The target was coenzyme PQQ synthesis protein D (PqqD) from Actinomycetes.

Target sequence: MEAMSKIALASHVVCRNTSGSLRMLFDRDKGVMYELNESASSVVGLLAERPQTLEELLDALTQEYDAPRNVLAEDVALLIEDFRNAGLVEVETVNREA

Starting nanobody, numbered sequentially along the chain: QVQLAESGGGLVQAGGSLRLSCAASGRTDSLLIMGWFRQAPGKERDFVAGIYLATGIKYYADSVKGRFTITRDNYKNTLYLQMDSLKPEDTAVYYCKGDYKYAEDPEDAYVWGQGTLVTVSS

Computed backbone of the complex, before any changes:
């Protein structure tokens, strides 16, 4: 995933709080609810505000978690891949000005 | 290859609880997703709950939201389904399923257990 690509929640996906800092996603098309752990909830919370690049996500997460940036980057990449496979996010390339 | 063995089914009254177990053996590091499906008499096999093994993301059919909880013991390679507030319409054979990370053929992309019967009486 390129650092300049924008990641956005898919339009059919609803994000809601469940308890404390935890969130869930509901896929209106499939009728499926996704329960998120704390780190996934943080990522989704950022995506719910606006589309984000990988770098923007990492900037926010490094302020929240005491972990090396490269470890966070690997974890976020795994999460985004699972979300793409599930149809929960869309990744938009930023090649339009070339 | 992976083998899946379900246990924990039985007869329970409406409003009761059961916990299903699915023991995975073999090359369990080859799995991407584990989950539960169910088949009521005369109906198709329906999705119940699943978990992505790398990220721990859990997902549920709307019909079981808030009543069923999927969990995994990473150490024992065992998947659980905690079923609370059971209703007669939850009566079904419950199947454990594993989806592989990689498969050359579509019929080799997943594995099923043999199922465990859950009966919820009114």

All structures and changes in binding described here were computed from modelled interfaces, not measured.

## Candidate 1: positions 52, 54 and 101

Y52→F + A54→S + K101→R produced a predicted gain and became the working design. The starting nanobody could not be placed reliably on the target, whereas this one took up a defined position. In its second complementarity-determining loop, CDR2, F52 lay against target Y34, D82 and A86, and S54 formed a hydrogen bond to target D82. R101, in CDR3, had no consistent partner.

Removing the tyrosine hydroxyl may have let the ring settle between the target's strand and helix, while serine supplied a hydrogen-bond donor that alanine lacked. The three mutations arrived together, so their shares could not be separated.

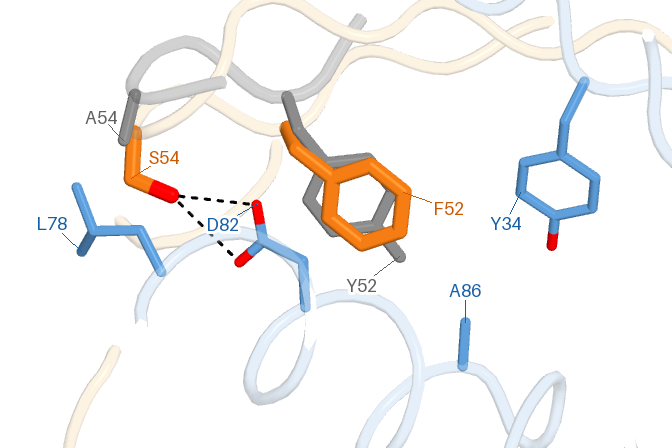
Y52→F + A54→S, with old side chains in gray, new ones in orange and target Y34, L78, D82 and A86 in blue. Throughout, dashed lines are the polar contacts of just the one model drawn; some don't hold up in repeat predictions, and the text doesn't count them.

## Candidate 2: positions 32, 57 and 59

L32→I + I57→F + Y59→L caused a large predicted loss and was discarded. In the working design, CDR1 residue L32 only grazed target D82 and N85. In CDR2, I57 rested on target F83, and Y59 on target V32 and Y34. The candidate had no dependable binding geometry. All three replacements were hydrophobic, which suggested that side-chain shape mattered at one or more of these sites.

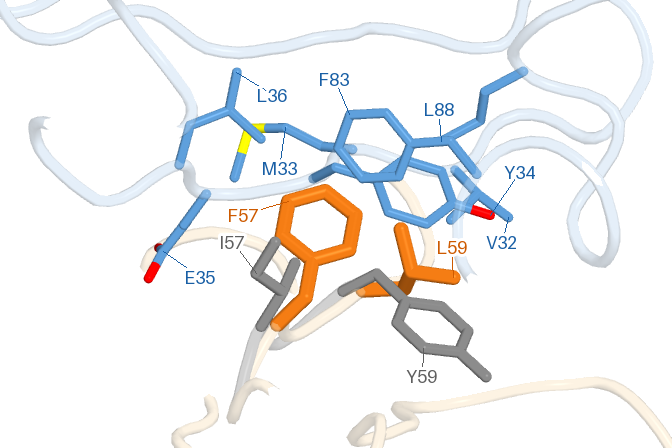
I57→F + Y59→L, superimposed on the earlier design's pose, near target V32, Y34, L36 and F83.

## Candidate 3: positions 32 and 109

A predicted gain followed L32→Y + A109→P, and both mutations were carried forward. Where leucine had skimmed the target helix, the larger Y32 packed against target N85. Position 109, in CDR3, made no lasting contact before or after, although proline may have stiffened the loop.

Elsewhere, binder F52 now reached target F83, and framework residue K65 packed against target E35 and formed a salt bridge with it. The benefit may therefore have been spread across the interface.

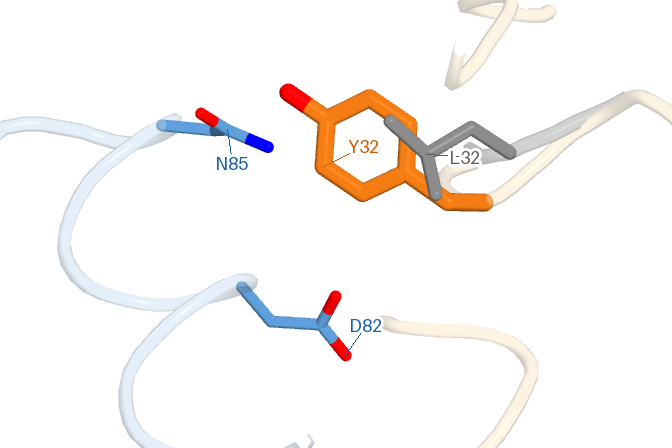
L32→Y beside target D82 and N85.

## Candidate 4: positions 52 and 57

F52→L + I57→V led to a large predicted loss, leaving the working design unchanged. Binder F52 had contacted target Y34, D82, F83 and A86, while I57 had met target L36 and F83. The two CDR2 side chains thus converged on the same target ring. With both made smaller, the nanobody no longer docked convincingly, plausibly because this hydrophobic patch was left underfilled.

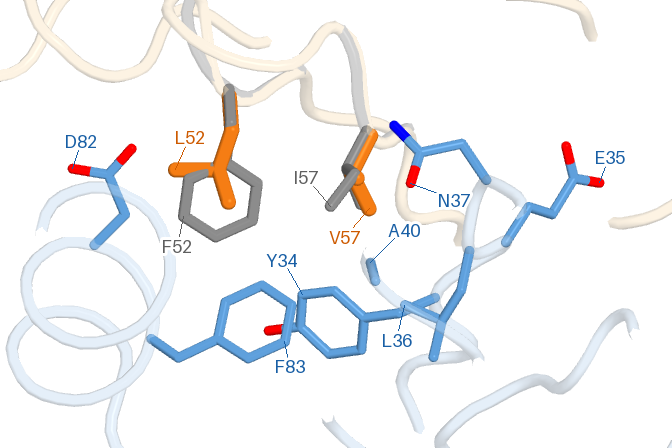
F52→L + I57→V, overlaid on the earlier design's pose, with target Y34, L36, D82 and F83.

## Candidate 5: positions 55 and 101

T55→F + R101→Y was rejected after a large predicted loss. CDR2 residue T55 had lightly brushed target N37, L79 and D82, and R101 had by now formed a salt bridge with target D82. No reliable complex emerged for the candidate. Tyrosine could not replace arginine's positive charge, and phenylalanine may have crowded the space beside the helix. Either could have been responsible.

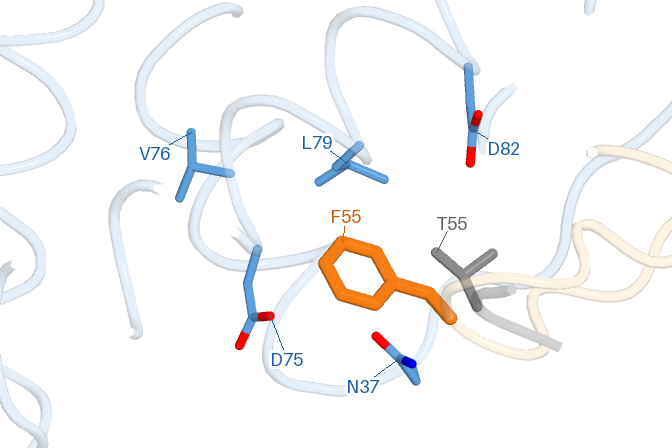
T55→F among target N37, D75, V76, L79 and D82.

## Candidate 6: positions 57 and 102

For I57→V + Y102→F, the result was a large predicted loss, and neither mutation was kept. Valine removed a carbon from the side chain lying on target L36 and F83. Phenylalanine removed the hydroxyl with which CDR3 residue Y102 had probably made its hydrogen bond to target E81. These small deletions left the nanobody's placement uncertain. I57→V had now appeared in two losses, though never alone.

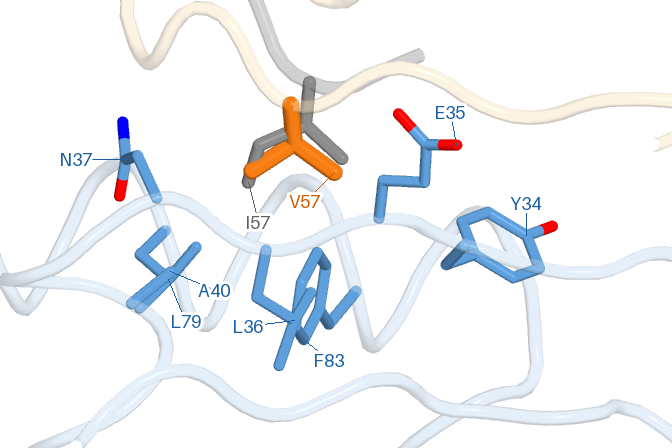
I57→V with target Y34, L36, L79 and F83.

## Candidate 7: positions 57 to 59

I57→L + K58→E + Y59→A brought a large predicted loss and was set aside. In this stretch of CDR2, the K58 backbone had been hydrogen-bonded to the backbone of target E35. On either side, I57 had leaned on target L36 and F83, and Y59 on target V32 and Y34.

The candidate found no well-defined position. Leucine shifted the side chain's branch point, glutamate put a negative charge near an acidic target residue, and alanine deleted a ring. Any of these could have unsettled the pairing with the target strand.

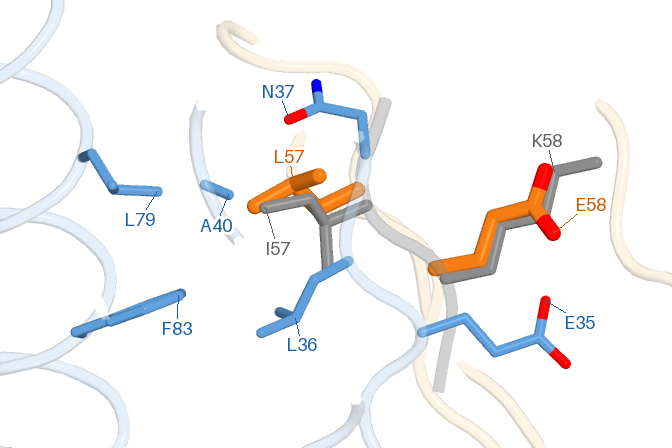
I57→L + K58→E near target E35, L36, N37 and F83.

## Candidate 8: position 52

F52→Q alone was enough for a large predicted loss, so phenylalanine stayed. Its ring had spanned target Y34 on the strand and D82, F83 and A86 on the helix. With glutamine, no trustworthy arrangement remained. This single mutation tied the loss to position 52, where a flexible, polar amide was apparently a poor substitute for a flat, nonpolar surface.

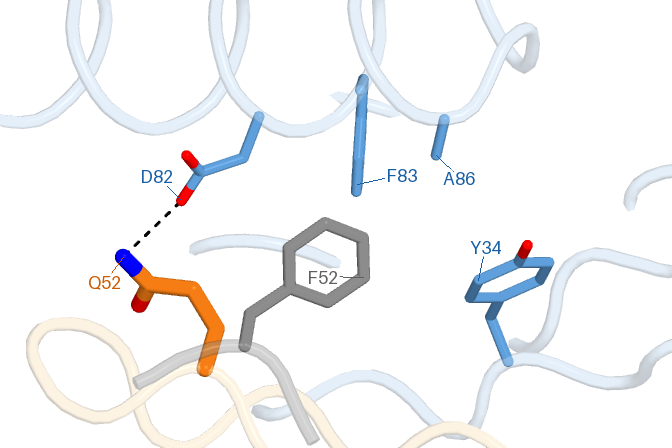
F52→Q with target Y34, D82, F83 and A86.

## Candidate 9: positions 32 and 106

Y32→L + P106→I gave a large predicted loss and was not retained. Binder Y32 had rested against target N85, but leucine made only glancing contact with target D82. CDR3 position 106 had no stable partner in either form.

Three other packing contacts disappeared: binder F52 with target F83, S54 with target L78, and K65 with target E35. Losing the tyrosine may have loosened the fit, although losing the proline could also have altered CDR3.

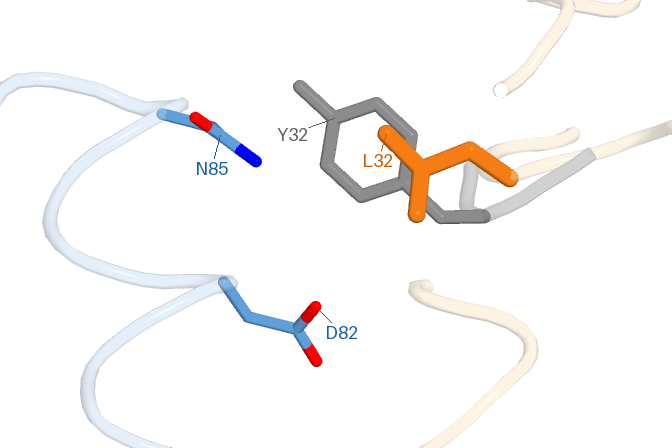
Y32→L next to target D82 and N85.

## Candidate 10: positions 54 and 57

A large predicted loss ruled out S54→F + I57→E. Binder S54 had touched target L78 and hydrogen-bonded to target D82, and phenylalanine exchanged its small donor group for a bulky ring. At position 57, glutamate introduced a charge where isoleucine had met nonpolar target L36 and F83. Burying an unpaired carboxylate is generally costly, and either mutation might explain why the candidate could not be positioned with confidence.

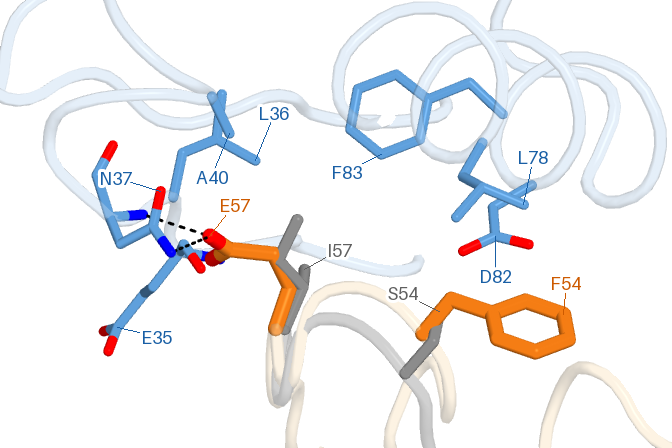
S54→F + I57→E near target L36, L78, D82 and F83.

## Candidate 11: position 59

Y59→E produced a large predicted loss by itself and was dropped. The tyrosine had covered target V32 and Y34, and without it the model settled on no convincing complex. Glutamate, shorter and charged, probably could not cover this largely nonpolar face of the strand.

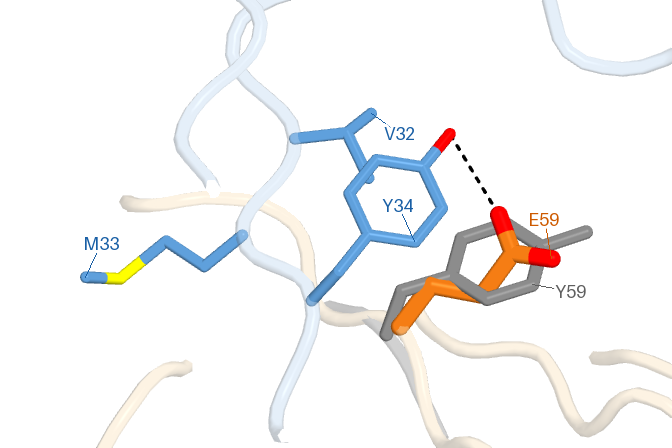
Y59→E alongside target V32, M33 and Y34.

## Candidate 12: positions 32 and 58

Y32→K + K58→L yielded a predicted gain and became the working design. K32 gave up the tyrosine's contact with target N85 and found no regular replacement. L58 preserved the hydrogen bond to target E35, which ran between backbones and did not require lysine.

Binder F52 also lost contact with target F83, S54 lost target L78, and R101 lost its salt bridge to target D82. The contacts did not explain the gain. Longer-range attraction between K32 and the acidic helix was one possibility, but neither mutation was tested alone.

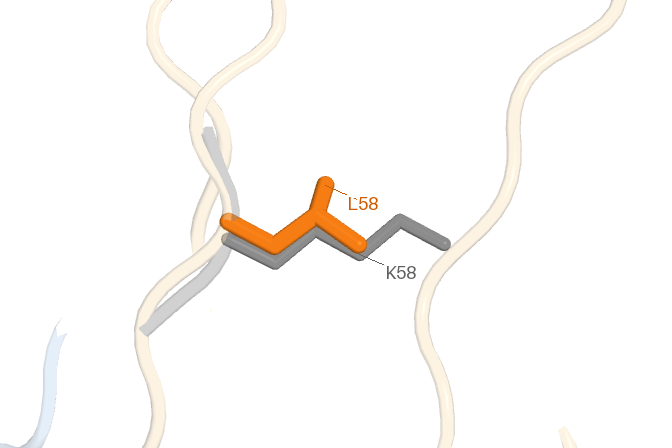
K58→L, with no target residue near enough to be drawn.

## Candidate 13: positions 106 and 110

P106→I + Y110→D left predicted binding essentially unchanged, and the working design stood. Neither CDR3 position engaged the target consistently, before or after. The tolerance of P106→I here pointed toward Y32→L as the cause of the loss in candidate 9, although the surrounding sequence differed.

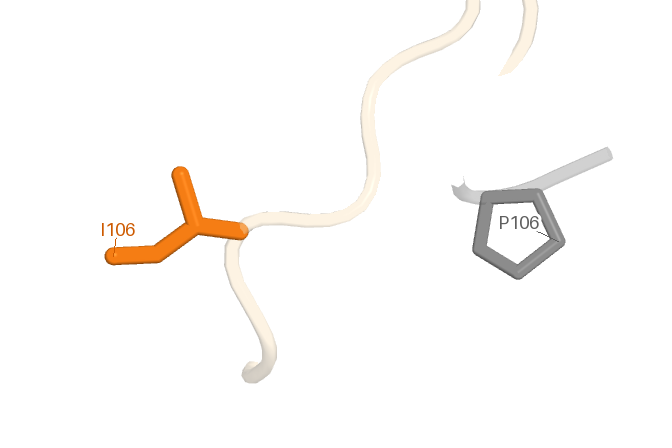
P106→I, with the old binder laid onto the new pose and no target residue within drawing distance.

## Candidate 14: positions 59 and 102

Y59→L + Y102→F incurred a large predicted loss and was abandoned. L59 still touched target V32 and Y34, and binder I57 even added a contact with target Y34. However, Y102 had been lying against target E81 and N85, and F102 held neither. The loss could have come from that release, from poorer coverage of the strand by leucine, or from both.

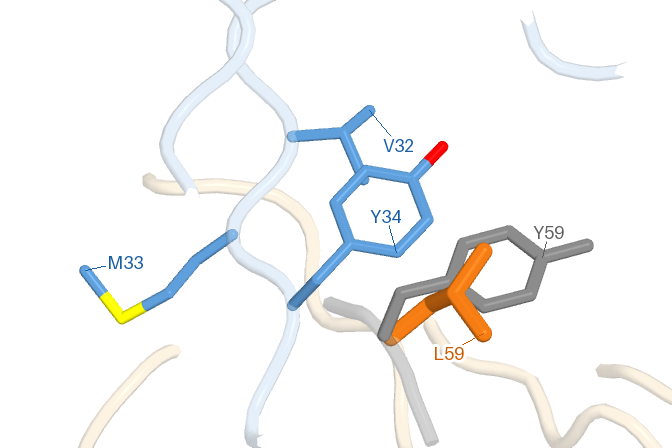
Y59→L beside target V32, M33 and Y34.

## Candidate 15: position 59

With Y59→M came a predicted loss, and tyrosine was retained. Methionine kept the contact with target Y34 but lost that with target V32. The penalty was milder than glutamate's had been in an earlier working design, consistent with a flexible hydrophobic chain partly replacing the ring.

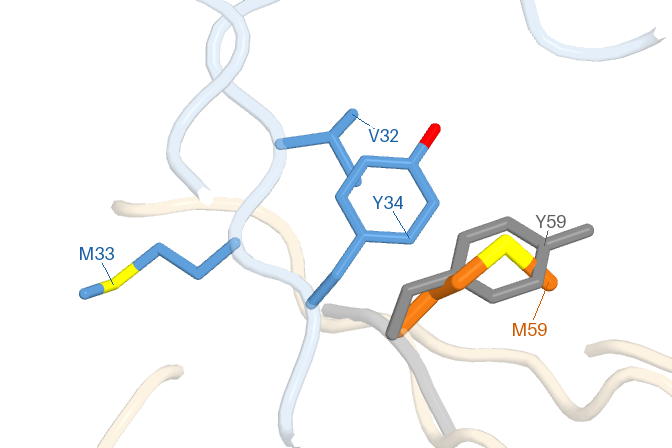
Y59→M with target V32, M33 and Y34.

## Candidate 16: position 33

I33→T delivered a predicted gain and was adopted. Neither residue at this CDR1 position made a persistent target contact. Nevertheless, binder F52 regained target F83, and R101 formed salt bridges with target E81 and D82. The effect was presumably indirect, with the smaller, more polar threonine perhaps letting neighbouring loops settle against the helix.

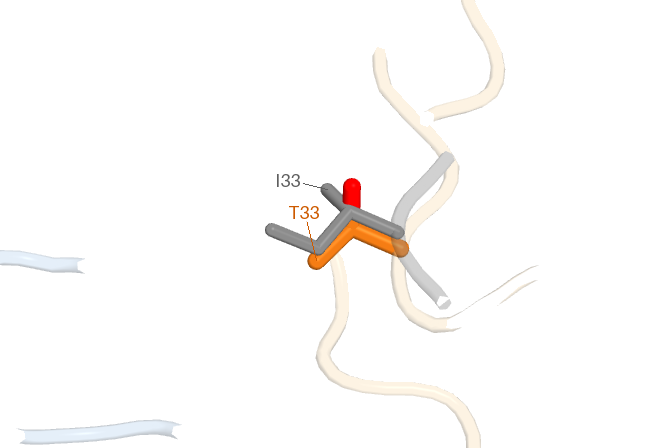
I33→T, with no target residue close enough to show.

## What the target favored

Candidate 16 was the best design overall, with a confidently modelled interface and a large predicted gain over the start. It carried L32→K + I33→T + Y52→F + A54→S + K58→L + K101→R + A109→P.

Final sequence: QVQLAESGGGLVQAGGSLRLSCAASGRTDSLKTMGWFRQAPGKERDFVAGIFLSTGILYYADSVKGRFTITRDNYKNTLYLQMDSLKPEDTAVYYCKGDYRYAEDPEDPYVWGQGTLVTVSS

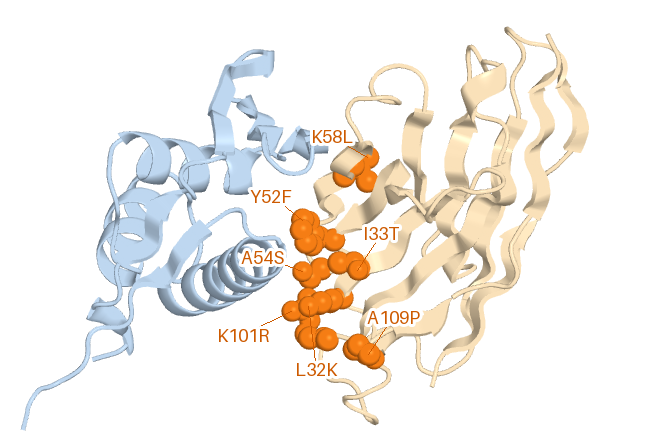
The final complex, with the target in pale blue, the binder in pale orange and side chains that differ from the start as orange spheres.

The predictions favored a hydrophobic CDR2 surface bridging the target's strand and helix. That meant phenylalanine at binder position 52 against target Y34, D82, F83 and A86, isoleucine at 57 against target L36 and F83, and tyrosine at 59 over target V32 and Y34. Single mutations supported the choices at 52 and 59. Every replacement of I57 accompanied a large predicted loss, but always alongside other mutations.

Along the strand, the favored design paired the backbones of binder L58, Y60 and D62 with target E35, M33 and G31, respectively. Binder T55 added a backbone hydrogen bond to target N37, and framework F47 packed against target V32. Donors and positive charges met the target's acidic groups: binder S54 at D82, R101 at E81 and D82, and K65 at E35. Behind the contact surface, threonine was preferred to isoleucine at binder position 33.

The predictions argued against trading the binder's rings at 52 and 59 for polar or aliphatic chains. Less directly, they discouraged reshaping I57, placing bulky rings at 54 or 55, and removing the charge of R101 or the hydroxyl of Y102.